Side-chain swaps in a minibinder against a helix-turn-helix regulator

The target is a helix-turn-helix transcriptional regulator from Bacillaceae.

Target sequence: MYILMQYRKNERLIKLRKEKGLTQKNLADALNMNQSMISCVETGKKEFGKENKVKVANYFGVTVEYLFYERYMNETA

Starting binder sequence: MSERERLRREVRELIRELRELVRDHPEVREFVERSIRRVRRRYSLRQQRRVLRRMLAVVREVNLEDFDEVRDIIRFILRRQ

Modelled complex:
């Protein structure tokens, strides 16, 4: 399956982190998460569970919908 | 082949792929089947293709054991049509 091999970056998460001047490690430490998890989510290799989505969205002052659901409104292949 | 015939084939293929991916997750499967029925009844072929592609992305990326989240994201997608 062509699409099953494709990863979609979470561009909004990357942008929000960079706007705060944070490395992935800085963000992971602030949220008490593993840096590898932040990296995998940003590159699209993994997705946060709902509880962690809420935690991340609250940290940036945005909604779960804005950061994690609206990306599905853009079609892939 | 006409555009309409091409769209019908694309919609059928998307539906088949959705069904295959959720086959072993009964709660997600039942919800996806209801969603497919609603989409097919209420939307044009172009809208059906667009919505089904979005649903497919959800099913590929979200852990299917998390039925509540799969449902919430698909409801979000359907509400925005």
């Amino acid at each position: 399956m062509y699409i099953l091999m494709q990863y979609r970056k979470n561009e909004r998460l990357i942008k929000l982190r960079k706007e705060k001047g944070l490395t992935q490690k800085n963000l992971a430490d602030a949220l008490n998460m593993n840096q590898s998890m932040i990296s995998c989510v940003e590159t699209g290799k993994k997705e946060f569970g709902k509880e962690n989505k809420v935690k991340v969205a609250n940290y940036f002052g945005v909604t779960v919908e804005y950061l994690f659901y609206e990306r599905y409104m853009n079609e892939t292949a | 082949m006409s555009e309409r015939e091409r769209l019908r084939r694309e919609v059928r293929e998307l539906i088949r792929e959705l069904r295959e991916l959720v086959r072993d997750h009964p709660e997600v499967r039942e919800f996806v089947e209801r969603s497919i029925r609603r989409v097919r009844r209420r939307y044009s072929l172009r809208q059906q293709r667009r919505v089904l592609r979005r649903m497919l992305a959800v099913v590929r990326e979200v852990n299917l054991e998390d039925f509540d989240e799969v449902r919430d994201i698909i409801r979000f997608i359907l509400r925005r049509q």

Every structure and change in binding described here is computed by a model rather than measured.

Q: What do L21M and R60T do to the starting binder?

A: They are predicted to be tolerated, with no gain, so the start remains the current lead. Binder position 21 has no stable contact either way. In helix 3, Arg60 grazes target Leu4, while threonine rests on target Met5 instead.

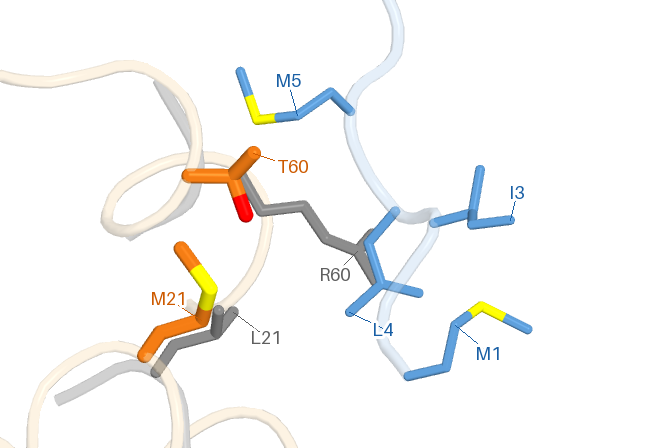
R60T and L21M with target Met1, Ile3, Leu4 and Met5; old side chains are gray, new ones orange and target residues blue. These views use one predicted model apiece and draw its polar contacts as dashes; the text counts only contacts that most of the models share.

Q: How about R54I, V59L and E69H?

A: The predicted effect is neutral, and the lead stays. Binder Ile54 still touches target Met73 but loses arginine's hydrogen bond to its backbone, and position 59 stays out of contact. The binder shifts, and its His69 trades glutamate's salt bridge with target Lys53 for a hydrogen bond, adding packing against target Tyr7, Glu47 and Tyr69. Gains and losses may cancel.

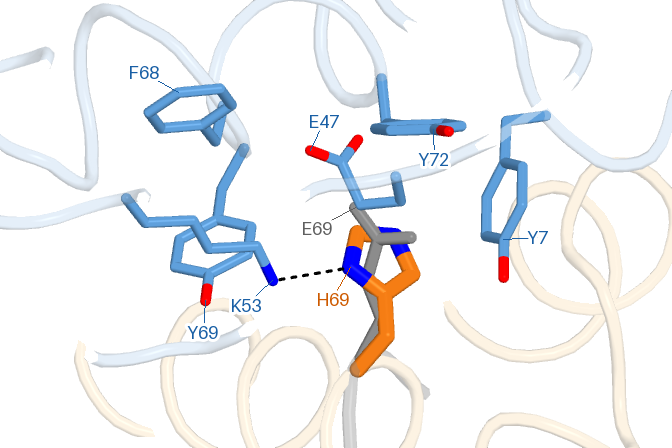
E69H among target Tyr7, Glu47, Lys53 and Tyr69.

Q: What happens with A57I, E69Y and D72Y?

A: The calculation strongly disfavors this step. In the lead, Ala57 lies against target Tyr72, while Glu69 and Asp72 pair with target Lys53 and Lys50. The variant cannot be placed reliably, perhaps because of added bulk or the loss of both acids.

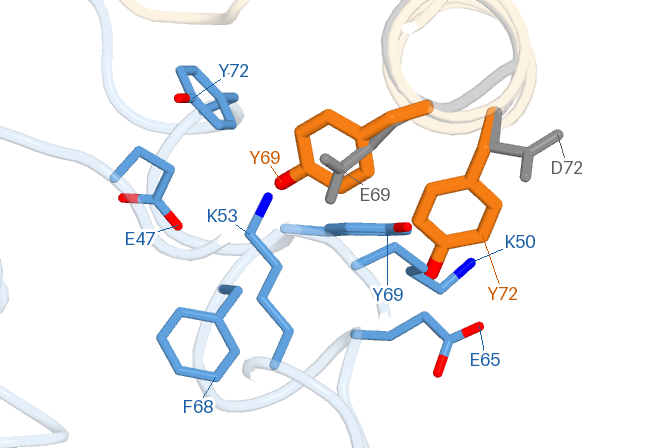
E69Y and D72Y with target Lys50, Lys53 and Tyr69.

Q: And V62D, E69Q and D72Y?

A: These are predicted to be very damaging, leaving no dependable binding mode. The same acids disappear, and a charge replaces binder Val62 at the edge of target Tyr72. D72Y is a suspect shared with the previous step, but neither isolates it.

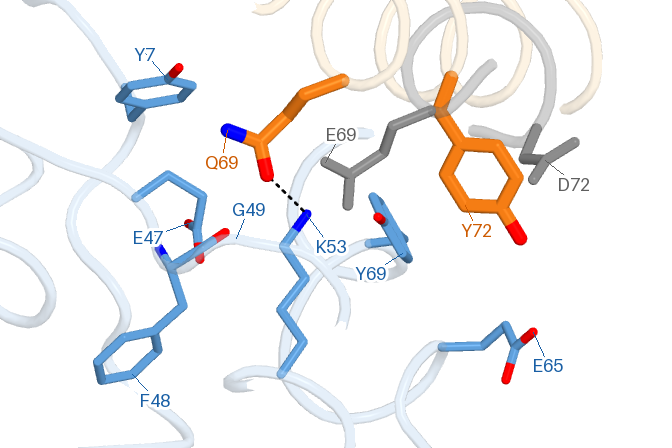
E69Q and D72Y with target Glu47, Lys53, Glu65 and Tyr69.

Q: What follows from E17M and F76A?

A: The predicted effect is strongly negative, and the complex becomes uncertain. The lead's Glu17 touches target Met1, and its Phe76, in helix 4, spreads across target Glu65, Tyr69, Glu70 and Met73. Alanine cannot cover that surface, which is the likelier cause.

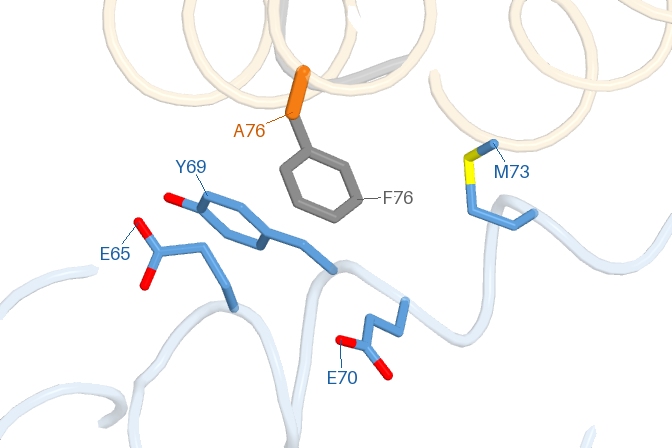
F76A with target Glu65, Tyr69, Glu70 and Met73.

Q: How do R4E, R54M and I73A fare?

A: They are heavily disfavored by the calculation, which finds no convincing placement. Binder Arg4 has no lasting contact, but methionine cannot reproduce Arg54's hydrogen bond to the target backbone, and alanine offers less than Ile73 to target Tyr69 and Tyr72. The losses may add up.

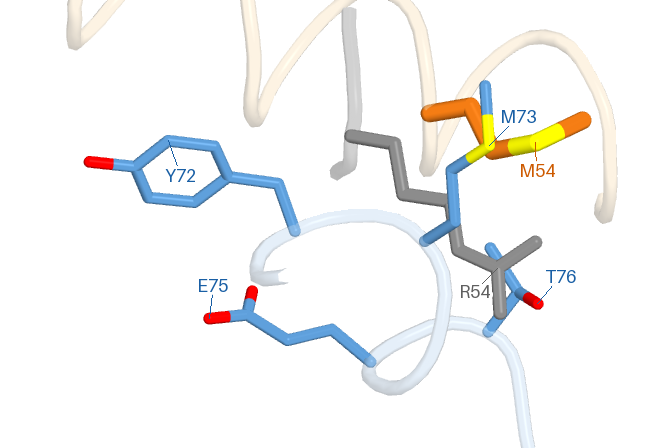
R54M with target Tyr72, Met73 and Glu75.

Q: What about R60G with R80E?

A: The pair is predicted to be highly damaging, with no trustworthy interface. Binder Arg80 forms a salt bridge with target Glu70 and leans on target Met73, so a glutamate there may be repelled. Glycine could also loosen helix 3.

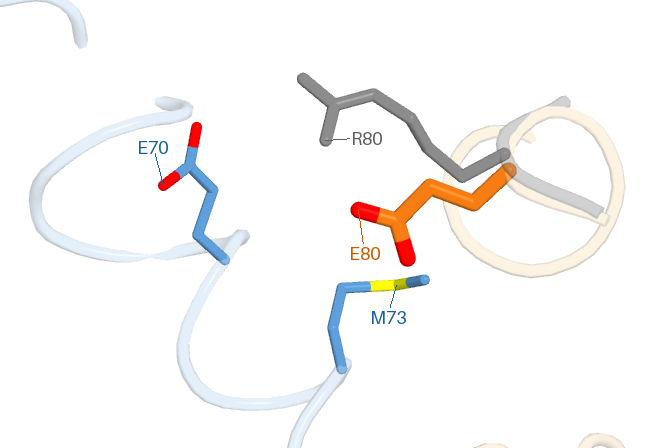
R80E beside target Glu70 and Met73.

Q: What comes of E20R, A57R and E69H?

A: This step is favored by the calculation and becomes the current lead. Binder His69 again hydrogen-bonds to target Lys53 and packs against target Tyr7, Glu47 and Tyr69, a mixed site that plausibly suits a polar ring. Binder Arg57 gives up alanine's contact with target Tyr72 and reaches Glu75, despite the like charge of target Arg8 nearby. Position 20 makes no steady contact. In the binder's loop, Val62 now meets target Tyr7 and Tyr72, and Asn63 bonds backbone to backbone with target Gln6. Since E69H also appears in a neutral step, it cannot take sole credit.

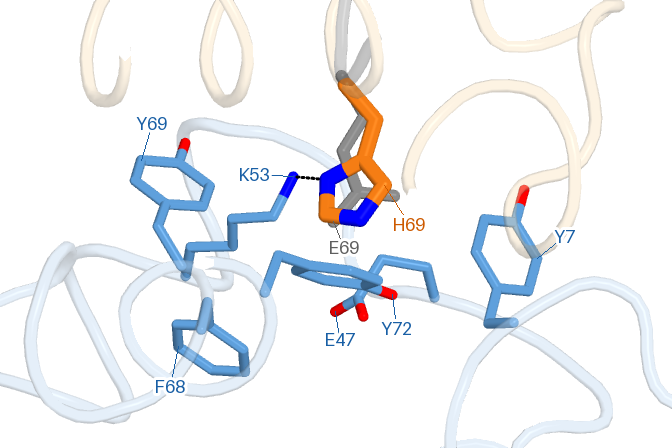
E69H with target Tyr7, Glu47, Lys53 and Tyr69.

Q: On this new lead, what do R54K, R57S and N63I do?

A: Their predicted effect is negative. Binder Lys54 only grazes target Met73, losing the bond to its backbone. Binder Ile63 touches target Met5 and Tyr7 but drops the backbone bond with Gln6. Ser57 escapes target Arg8 and hydrogen-bonds to target Thr76, apparently too little to compensate.

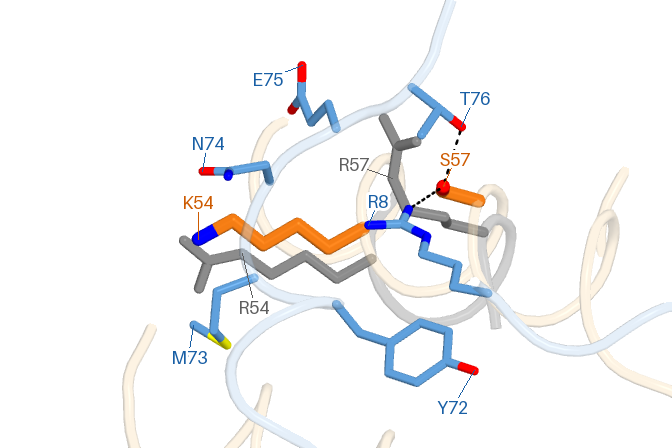
R57S and R54K with target Arg8, Met73 and Thr76.

Q: How about R53K, N63Y and F76L?

A: They are predicted to be tolerated, but are not kept. Binder Leu76 reaches the same target residues as phenylalanine. Lys53 loses a faint touch on target Glu75, and Tyr63 stays against target Gln6 and Tyr7 without the backbone bond. New hydrogen bonds from binder His69 to target Tyr72 and binder Asp72 to target Tyr69 may offset the losses.

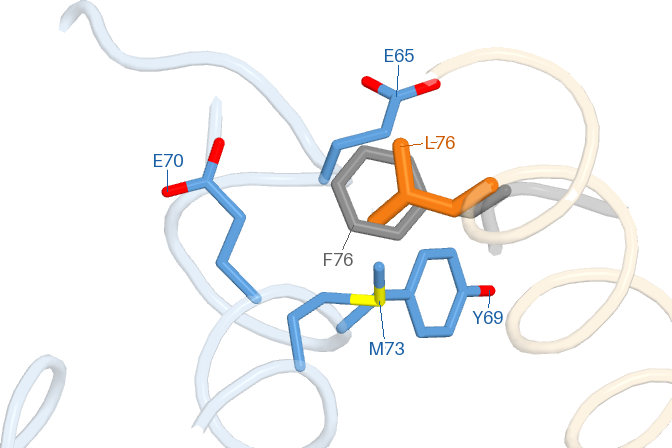
F76L with target Glu65, Tyr69, Glu70 and Met73.

Q: What if F76L comes with R54Y and I73M?

A: This combination is disfavored by the calculation. Binder Tyr54 preserves arginine's contacts, and the new methionine still meets target Tyr69 and Tyr72. However, binder position 76 loses target Glu70, and binder Val58 loses target Tyr72, suggesting a looser fit.

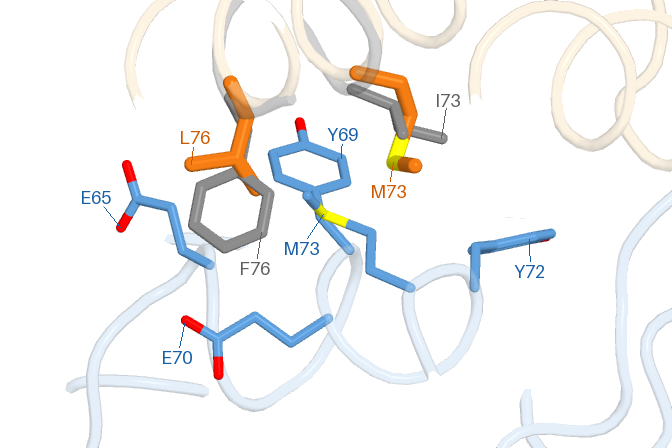
F76L and I73M with target Tyr69, Glu70, Tyr72 and Met73.

Q: What happens with D66L and D68E?

A: The pair is predicted to be advantageous and is carried forward as the current lead. In the binder's loop, Asp66 hydrogen-bonds to target Tyr7, whereas leucine lies against target Lys46, plausibly along its hydrocarbon stem. Binder Glu61 gains packing and a backbone bond with target Arg8, and binder Asn63 moves its hydrogen bond from target Gln6 to the backbone of Lys45. Position 68 has no stable contact, so the rearranged loop is the likelier explanation, though neither swap is tested alone.

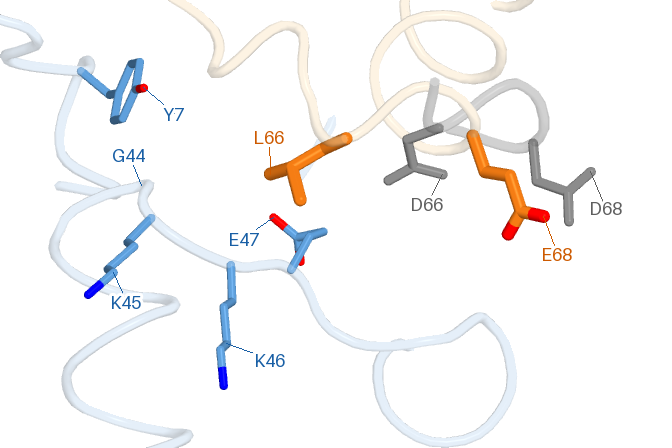
D66L and D68E with target Tyr7, Lys45 and Lys46.

Q: What do L21Y, R57D and I73N bring?

A: The predicted effect is strongly negative, with no reliable complex. Binder Leu21 has no contact to lose, but Arg57 in this lead hydrogen-bonds to the backbone of target Asn74. Aspartate cannot donate that bond, and a polar Asn73 may sit poorly against target Tyr69 and Tyr72.

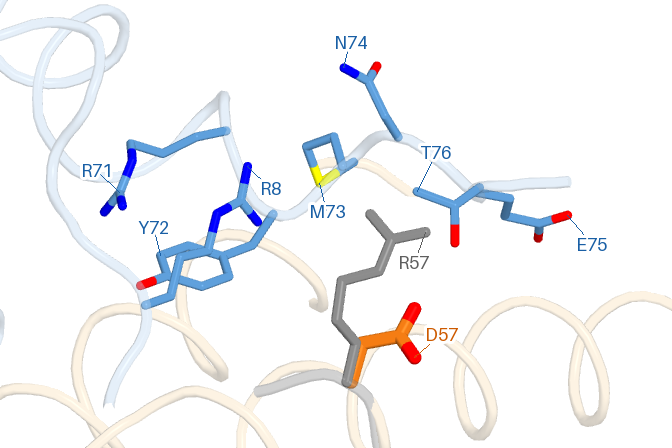
R57D with target Arg8, Asn74 and Glu75.

Q: And D72W with F76Y?

A: The calculation strongly disfavors them and cannot settle on a placement. Binder Asp72 and Phe76 both rest on target Tyr69, so enlarging both may crowd that face of helix 4.

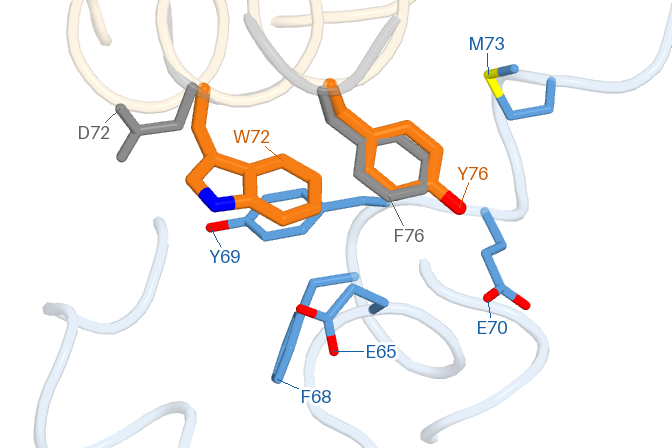
F76Y and D72W with target Glu65, Tyr69 and Met73.

Q: How do N63I, D72V and F76W fare?

A: They are predicted to be severely damaging, and the interface becomes uncertain. Isoleucine lacks the amide that suits binder Asn63 to bonding with target Tyr7 and Lys45. Beside target Tyr69, valine is a poor helix former and tryptophan may be too large.

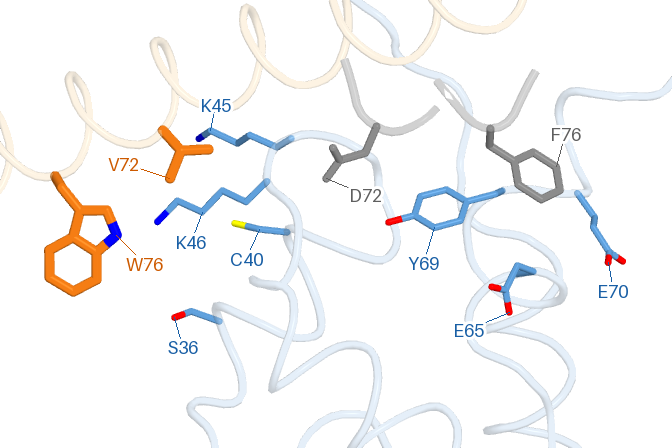
F76W and D72V with target Glu65, Tyr69 and Glu70.

Q: What about R34E and Y43M?

A: The predicted effect is large and negative, with no credible binding mode. Neither binder Arg34, in helix 2, nor Tyr43, in a loop, steadily touches the target, so the contacts do not explain this result.

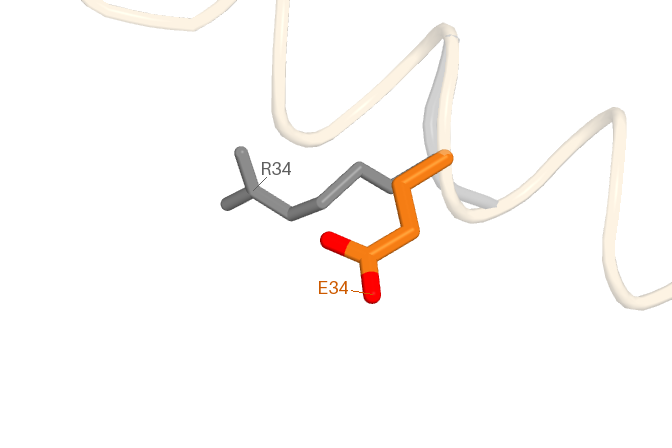
R34E, with no target residue near enough to draw.

Q: What happens when I73A accompanies F76Y?

A: The pair is predicted to be tolerated, and the lead is unchanged. Both positions keep their target partners, while binder His69 exchanges a hydrogen bond to target Glu47 for one to Tyr72. Each swap appears earlier in a strongly disfavored step, so context matters; perhaps the smaller side chain makes room for the larger.

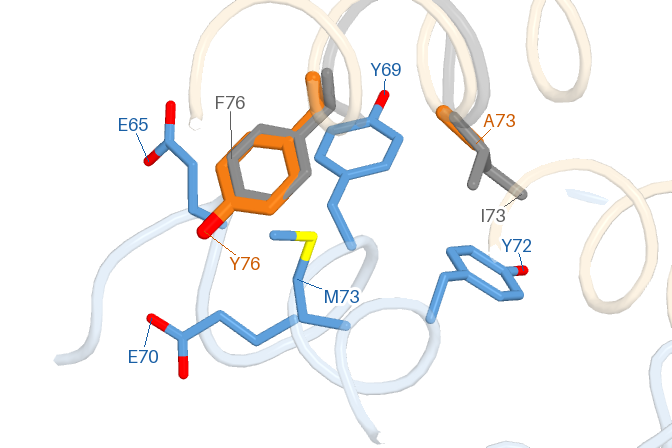
F76Y and I73A with target Tyr69, Tyr72 and Met73.

Q: What follows from L66I and I73E?

A: This step is heavily disfavored by the calculation, with no dependable placement. Burying a charge at binder position 73 against target Tyr69 and Tyr72 is probably costly, though isoleucine could also disturb the loop's contact with target Lys46.

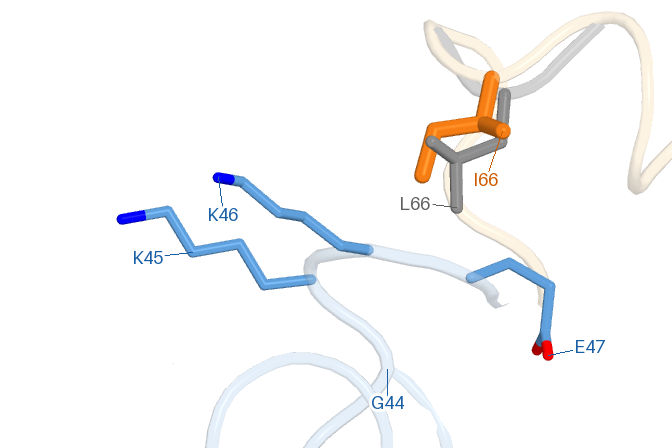
L66I with target Gly44, Lys45, Lys46 and Glu47.

The best design overall carries E20R, A57R, D66L, D68E and E69H. It is strongly favored over the start by the calculation, and its interface is modelled with confidence.

Final binder sequence: MSERERLRREVRELIRELRRLVRDHPEVREFVERSIRRVRRRYSLRQQRRVLRRMLRVVREVNLELFEHVRDIIRFILRRQ

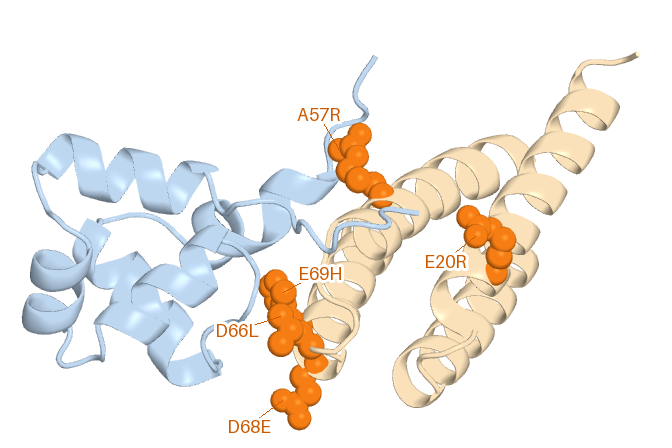
The whole final complex, with the target pale blue, the binder pale orange and side chains that differ from the start as orange spheres.

The predictions favor a binder that covers target Tyr69, Tyr72 and Met73 with largely nonpolar side chains, here Val58, Val62, Ile73, Phe76 and Ile77. Binder position 76 accepts leucine or tyrosine in some combinations, and position 73 accepts alanine alongside Tyr76.

Around that patch, they favor a hydrogen-bond donor at binder position 54 for the backbone of target Met73, Glu61 paired with target Arg8, and His69 bonded to target Glu47 and Lys53. In the binder's loop, the preferred arrangement has polar Asn63 by target Tyr7 and Lys45, and nonpolar Leu66 on target Lys46.

The predictions argue against a polar or charged residue at binder position 73, alanine or tryptophan at 76, an acid at 80, and aromatic or nonpolar replacements for Asp72. Each warning comes from swaps made in combination, so each remains an inference.